# Mutations in a helical minibinder against a PadR family regulator

The binder covered a surface of helices, strands and loops on its target, a PadR family transcriptional regulator from Bacillota. The helices offered a nonpolar patch edged with charged side chains, and the neighboring strands and their connecting loop extended the site.

Target sequence: MNPQFKKGVLELCVLVLVKQKDQYGYELAQNLTNQIAIAEGSLYPLLRRMTKDQYLRTYTAKSSEGPPRKYYQLSDLGEKYMEELISEWNVFQGSVNNLIKEATEG

Starting binder, 67 residues: GVFELNEDEADPLILRLDMALFRAMDEAKRTGTRGDPAVIATIASISRAYEAAFRRWELLKDERLRQ

The two are predicted to dock like this:
């Protein structure tokens, strides 16, 4: 898979997940691996870059059970970026799915 | 030590320790080994490292926000 394409797909997945709810690192990793196969080591540089680019914000939440956790939250800029990526993905997916359908259903 | 980490070093360490800590806790729950002394010691060791890195990250974040 093209590294730049893989990066964009993973960014979309992270944005969609945090849109549903704010999540800490382990939670994001689990939810991603439940949906797609990824190397967990890829997640850190992605989350850090997305935070530096202001697509994500972070905050600390105290817990009555266990240590405080660093949560990732979707920013307004991140939501706009997510909508752009969804639009691009839908166009790309539709084109690819049509080609596959022509080749296999024929 | 963890007290000498900059933000670029502390941030990745927090995420790695977050994953290790909560994975170890989930595995102990799933396997019924929460009471095993070796498991307890491992989780405690990771928890201490996590909290130190977390504190360092918070100090660096506070310094950045003041600027």
């Amino acid at each position: 898979m093209n590294p730049q394409f893989k990066k964009g797909v993973l960014e979309l997945c992270v944005l969609v997940l945090v849109k549903q709810k704010d999540q800490y690192g382990y939670e994001l990793a689990q939810n991603l691996t439940n949906q797609i196969a990824i190397a967990e080591g890829s997640l850190y540089p992605l989350l850090r870059r997305m935070t530096k680019d202001q697509y994500l914000r972070t905050y600390t939440a105290k817990s009555s059970e266990g240590p405080p956790r660093k949560y990732y939250q979707l920013s307004d800029l991140g939501e706009k970026y997510m909508e752009e990526l969804i639009s691009e993905w839908n166009v790309f997916q539709g084109s690819v799915n049509n080609l596959i359908k022509e080749a296999t259903e024929g | 030590g963890v007290f000498e980490l900059n933000e670029d070093e502390a941030d990745p360490l927090i995420l790695r320790l977050d994953m290790a800590l909560f994975r170890a806790m989930d595995e102990a729950k799933r396997t019924g080994t929460r009471g095993d002394p070796a498991v307890i010691a491992t989780i405690a060791s990771i928890s201490r490292a996590y909290e130190a890195a977390f504190r360092r990250w918070e100090l660096l974040k506070d310094e950045r926000l003041r600027q």

All structures and binding effects described here were computed, and none was measured.

In the starting model, the binder's first helix lay across target Gly25, Tyr26, Leu43, Tyr44 and Leu47, with salt bridges to Glu40, Arg48, Lys52 and Lys70. Its second helix met the target's loop at Pro67 and Pro68 and the strands at Thr60, Arg69 and Lys70. Each mutant was made from and compared with the working design, meaning the best variant up to that point.

## L15F

Adding L15F to the binder was predicted to make binding much tighter. Leu15, on the first helix, had rested against target Gly25, Tyr44 and Leu47. Phe15 kept those neighbors and also reached Leu43, so the larger ring probably filled this nonpolar patch more completely. Nearby, binder Asp11 gained a hydrogen bond to target Tyr44, and binder Met19 traded contact with target Leu43 for Tyr26. This mutant became the working design.

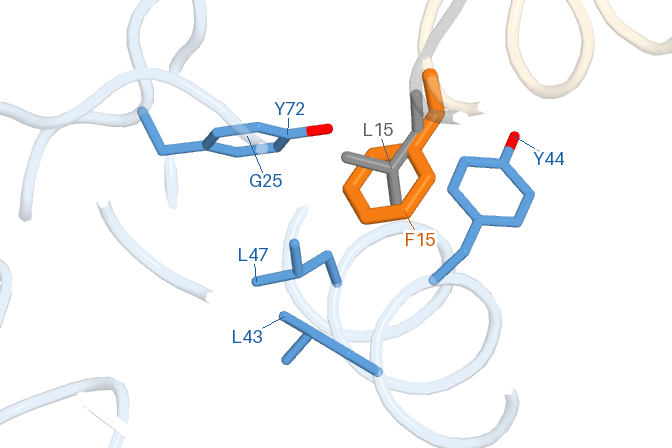
L15F is shown with the old side chain in gray, the new one in orange, and target Gly25, Leu43, Tyr44, Leu47 and Tyr72 in blue. The close-ups each come from a single predicted structure, whose polar contacts are dashed; the text counts only contacts that most of the models share.

## E58Q

With E58Q included, the binder was expected to track the working design closely. Glu58, on the second helix, had formed a hydrogen bond with target Thr60, whereas Gln58 only grazed it. That bond apparently contributed little, as is common where water can replace a polar partner. Glu58 was retained.

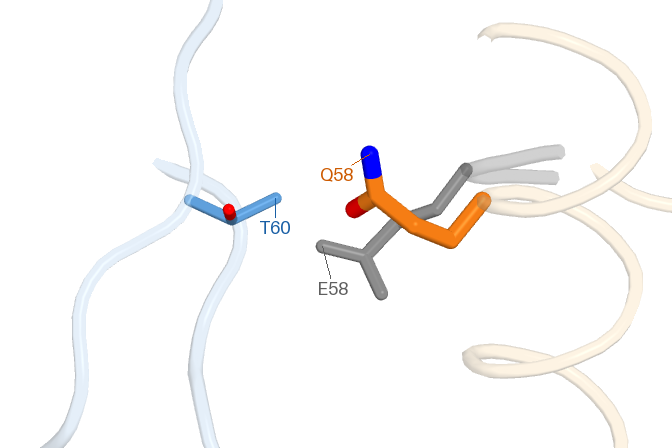
E58Q is shown beside target Thr60.

## D18F

D18F in the binder was expected to lower affinity for the target sharply. Asp18, on the first helix, had made a hydrogen bond to the backbone of target Tyr26, near the start of a helix, where exposed amide groups tend to suit a carboxylate. A phenyl ring cannot supply that bond, which may explain the loss, although the mutant could not be placed reliably and its contacts remained unknown. The mutation was dropped.

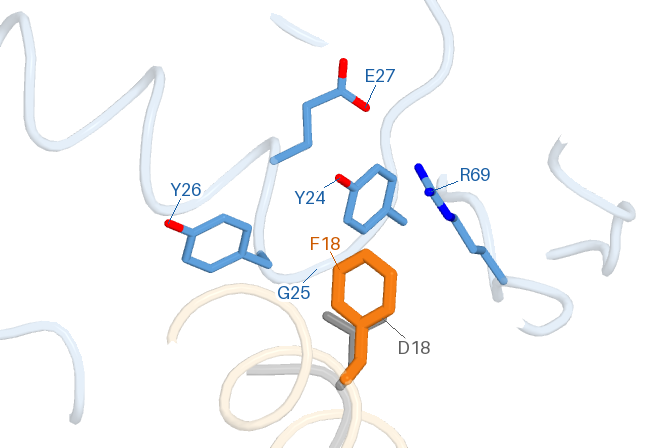
D18F is overlaid on the working design's pose, near target Tyr24, Gly25, Tyr26, Glu27 and Arg69.

## D11A

D11A, when compared with the working design, produced looser predicted binding. From the first helix, Asp11 had formed salt bridges with target Arg48 and Lys70 and had both leaned on and hydrogen-bonded to Tyr44. Ala11 kept only a faint contact with Tyr44. Removing the carboxylate likely left this basic edge of the site poorly matched, and Asp11 stayed.

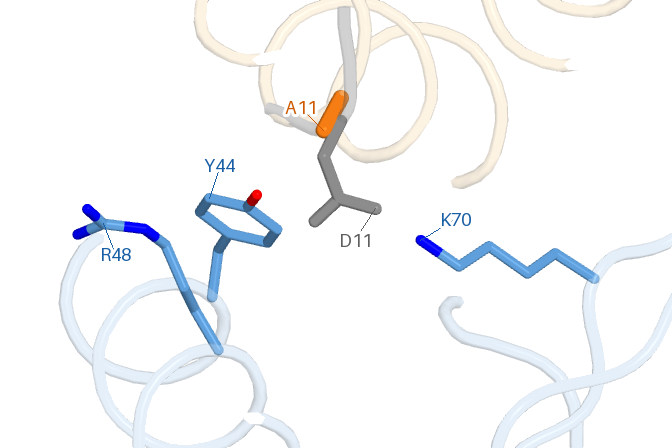
D11A is shown with target Tyr44, Arg48 and Lys70.

## L21M

Adding L21M was predicted to make binding weaker. Leucine and methionine at this first-helix position both lay against target Pro67, so the contacts did not explain the difference. The more flexible methionine may have cost more to hold in place. Leu21 was kept.

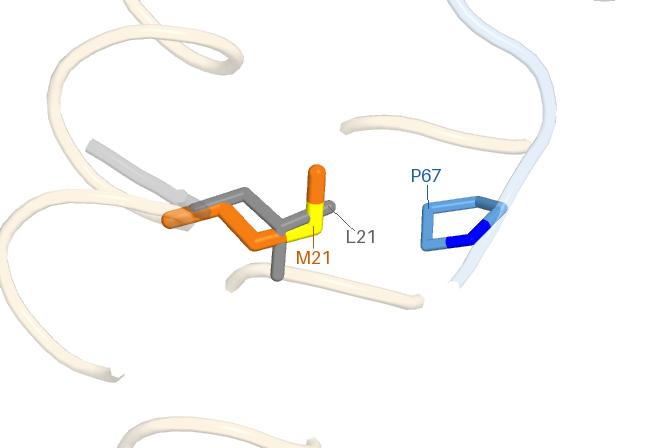
L21M is shown next to target Pro67.

## F22N

As long as F22N was included, predicted binding stayed close to that of the working design. Phe22, on the first helix, had sat among target Tyr24, Tyr26, Pro67 and Arg69. Asn22 still touched Tyr26 and formed a hydrogen bond with Arg69. Elsewhere, binder Asp11 lost its salt bridge to target Arg48, and binder Leu21 lost contact with target Pro67. The new bond may have offset these losses, or the ring may have been worth less than its contacts implied. The mutation was not carried forward.

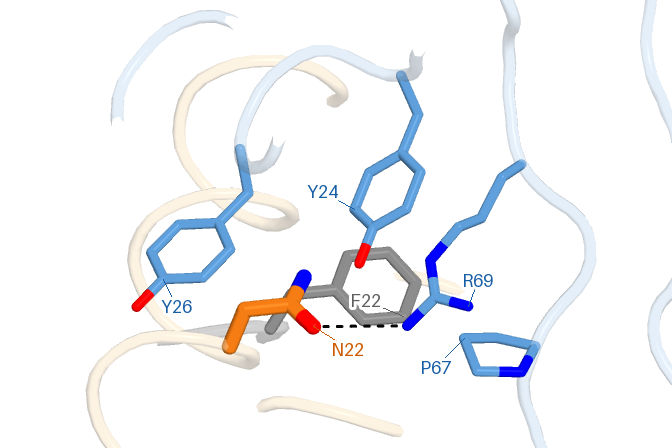
F22N is shown among target Tyr24, Tyr26, Pro67 and Arg69.

## M19T

M19T was expected to lower affinity for the target. Met19 had stretched from the first helix to target Tyr26, Ala29 and Glu40, while Thr19 scarcely reached Tyr26. Threonine was probably too short to cover this part of the target's helices, and its branching near the backbone also tends to suit a helix poorly. Met19 remained.

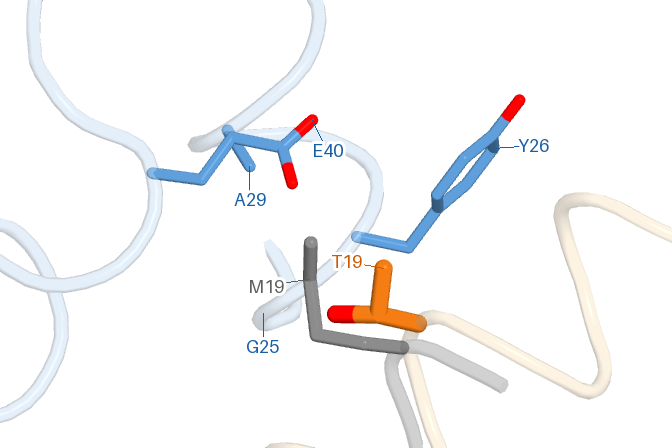
M19T is shown with target Gly25, Tyr26, Ala29 and Glu40.

## D18L

Compared with the working design, D18L produced far looser computed binding. Leucine is much closer to aspartate in size than phenylalanine is, but it likewise cannot accept a hydrogen bond from the backbone of target Tyr26. No dependable bound arrangement emerged for this mutant. Together, the two replacements suggested that binder position 18 needed polar chemistry as well as a suitable size, and Asp18 was kept.

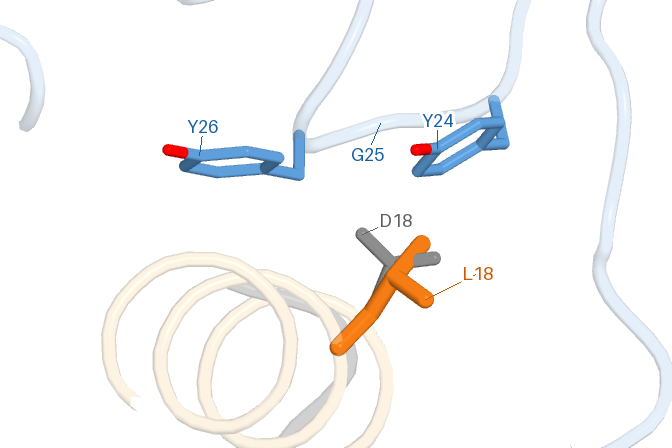
D18L is overlaid on the working design's pose, beside target Tyr24, Gly25 and Tyr26.

## F22V

Adding F22V to the binder was predicted to weaken binding. Of the target residues that Phe22 had touched, Val22 kept only Tyr26. Binder Asp18 gained contact with target Tyr24 and a salt bridge to Arg69, but lost its hydrogen bond to the Tyr26 backbone. Binder Asp11 also lost its bridge to target Arg48, and binder Arg23 no longer lay against target Tyr26.

Since asparagine had been tolerated here, removal of the ring alone seemed an unlikely cause. The branched valine may instead have disturbed the placement of Asp18, a helical turn away. The mutant was set aside.

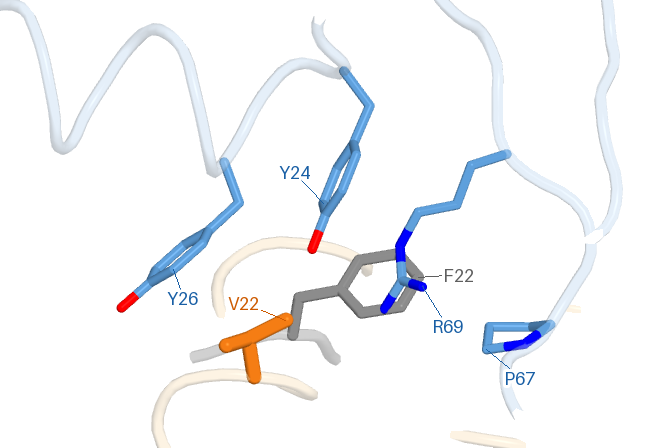
F22V is shown among target Tyr24, Tyr26, Pro67 and Arg69.

## Y50D

With Y50D included, the binder was predicted to underperform the working design by a wide margin. Tyr50, on the second helix, had rested on target Pro67 and hydrogen-bonded to the backbone of Pro68. The mutant's position on the target was too uncertain to assign contacts. A short, charged aspartate presumably could replace neither the ring's surface against proline nor the reach of its hydroxyl. Tyr50 stayed.

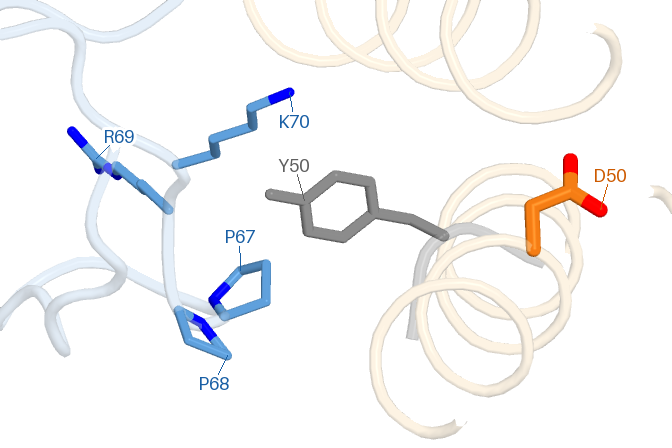
Y50D is overlaid on the working design's pose, near target Pro67, Pro68, Arg69 and Lys70.

## F22G and D26S

F22G and D26S together were expected to leave affinity for the target intact. Gly22 gave up the ring's broad contacts, and Ser26, also on the first helix, lost the hydrogen bond and packing that binder Asp26 had made with target Tyr26. Both new residues merely brushed that tyrosine, and binder Arg23 lost its contact with it.

Meanwhile, binder Asp18 settled against target Gly25, adding a hydrogen bond to its backbone and a salt bridge to Arg69 while keeping its original bond. Gains and losses may have canceled, but the effects of the two mutations could not be separated. The pair was not adopted.

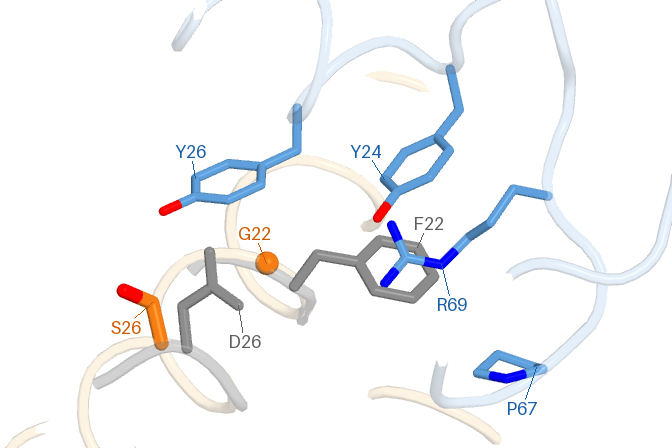
F22G and D26S are shown with target Tyr24, Tyr26, Pro67 and Arg69.

## I14V and F22G

I14V with F22G, when compared with the working design, produced tighter predicted binding. Ile14, on the first helix, had made no consistent target contact, and Val14 lightly touched target Lys70. Gly22 only skimmed target Tyr26 and Arg69, but binder Asp18 again gained packing and a backbone hydrogen bond at target Gly25, plus the salt bridge to Arg69. Target Pro68 lost its hydrogen bond with binder Tyr50 and its contact with binder Phe54.

The same Asp18 gains appeared in both glycine mutants, suggesting that clearing position 22 gave the aspartate room to engage. Neither mutation was tested alone, so the improvement belonged to the pair. Both joined L15F in the working design.

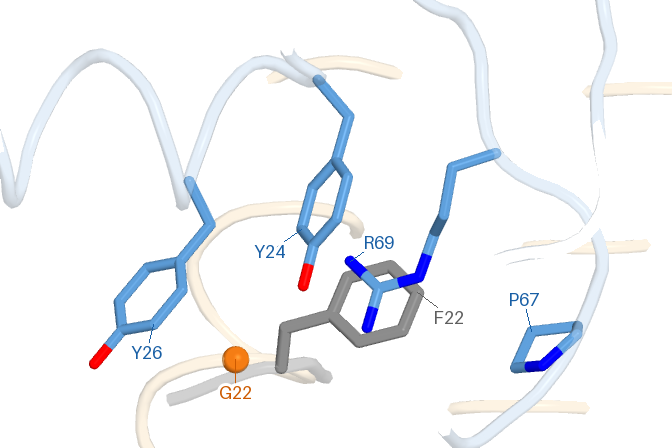
F22G is shown with target Tyr24, Tyr26, Pro67 and Arg69.

## F54Y

Adding F54Y was predicted to make binding essentially no different. Phe54, on the second helix, had lain against the target's strands at Thr60 and Lys70. Tyr54 kept only the Thr60 contact, and its hydroxyl found no hydrogen-bond partner on the target, so the added polarity appeared to offer nothing. The working design was unchanged.

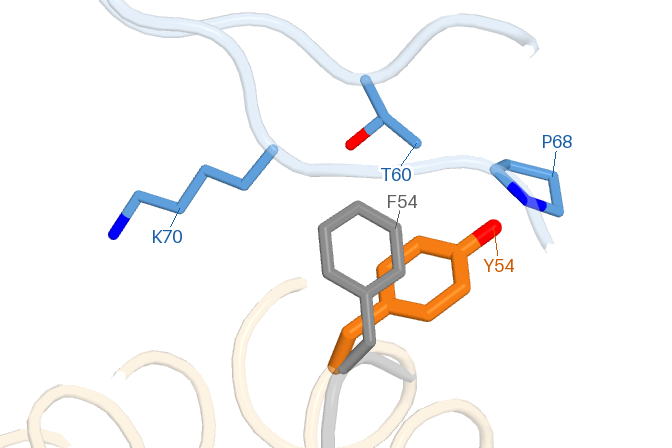
F54Y is shown near target Thr60, Pro68 and Lys70.

## F15I and R23Y

With F15I and R23Y included, the binder was expected to fall far short of the working design. Ile15 touched only target Tyr44, giving up Gly25, Leu43 and Leu47, and binder Asp11 lost its hydrogen bond to target Tyr44. Farther along the first helix, Tyr23 still rested on target Tyr26 but replaced the arginine's salt bridge to target Glu40 with a hydrogen bond.

Poorer filling of the nonpolar patch would fit the L15F result, though the lost charge pair could also have mattered. Neither mutation was kept.

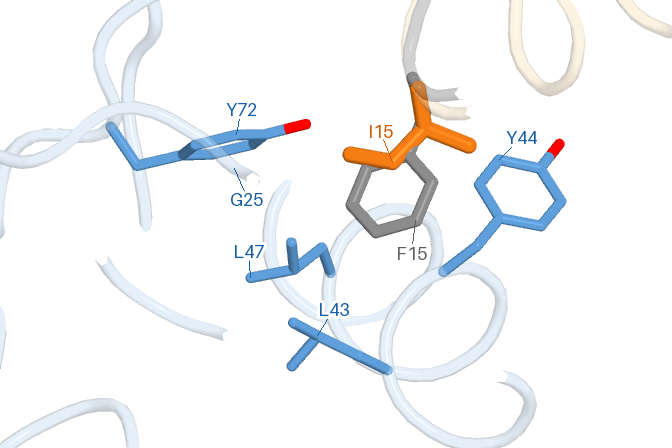
F15I is shown with target Gly25, Leu43, Tyr44, Leu47 and Tyr72.

## E51T

E51T in the binder was expected to leave affinity about where it was. Glu51, on the second helix, had leaned against target Pro67, which Thr51 hardly reached. The glutamate had made no salt bridge or hydrogen bond to the target, and its contact seemed to count for little. Glu51 was left in place.

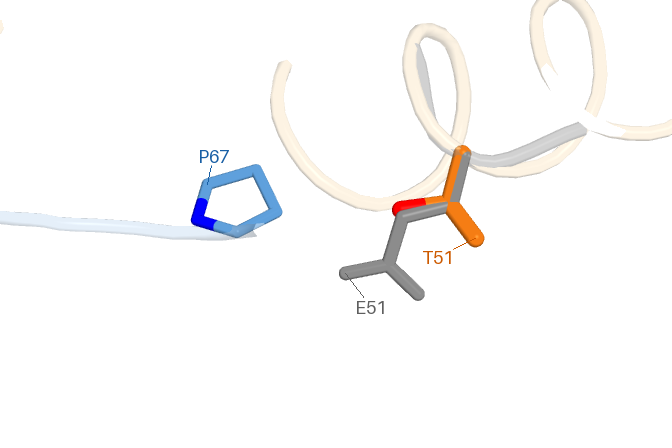
E51T is shown beside target Pro67.

## F54L

Set against the working design, F54L produced tighter computed binding. Leu54 kept the phenylalanine's contact with target Thr60 and lost the one with Lys70. Around it, binder Val14, Trp57 and Glu58 gained close contacts with target Lys70, Thr58 and Thr60, respectively. Tyrosine had also given up Lys70, but without these gains, so the smaller leucine may have let its neighbors sit closer to the strands. The mutation was carried forward.

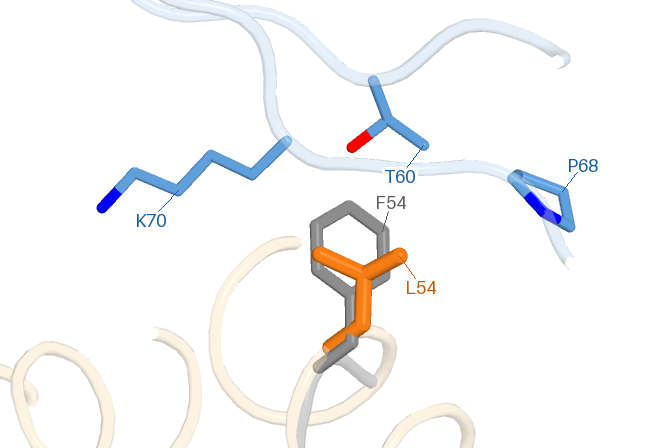
F54L is shown near target Thr60, Pro68 and Lys70.

## I14V, L15F, F22G and F54L combined

The best design overall carried these four mutations. Its interface was modeled with confidence, and it was predicted to bind much more tightly than the starting binder.

Final sequence: GVFELNEDEADPLVFRLDMALGRAMDEAKRTGTRGDPAVIATIASISRAYEAALRRWELLKDERLRQ

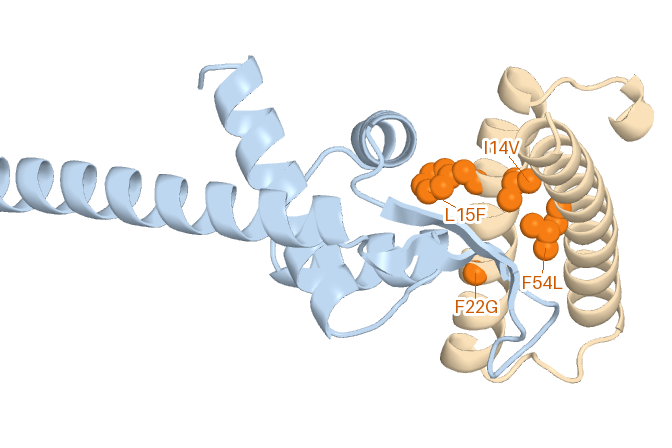
The whole final complex is shown with the target in pale blue, the binder in pale orange, and the changes I14V, L15F, F22G and F54L as orange spheres.

## What the predictions favored

On the binder's first helix, the predictions favored a large aromatic side chain at position 15, covering target Gly25, Leu43, Tyr44 and Leu47, with an aspartate on either side. Binder Asp11 paired with target Arg48 and Lys70, while binder Asp18 engaged the target's Gly25 and Tyr26 backbone and Arg69. A long methionine was preferred to threonine at position 19, and leucine to methionine at 21. Position 22 did not need a ring, and glycine there was favored in combination with Val14. Binder Arg23 complemented target Glu40, although its own contribution was never isolated.

On the second helix, the predictions favored Tyr50 against the target's Pro67 loop and leucine over an aromatic ring at position 54, facing target Thr60. Binder positions 51 and 58 tolerated the neutral polar replacements tried.

The changes most disfavored by the predictions were a hydrophobic residue at binder position 18, aspartate at 50, and the combination of Ile15 with Tyr23. They also argued against removing the carboxylate at 11 or placing valine at 22.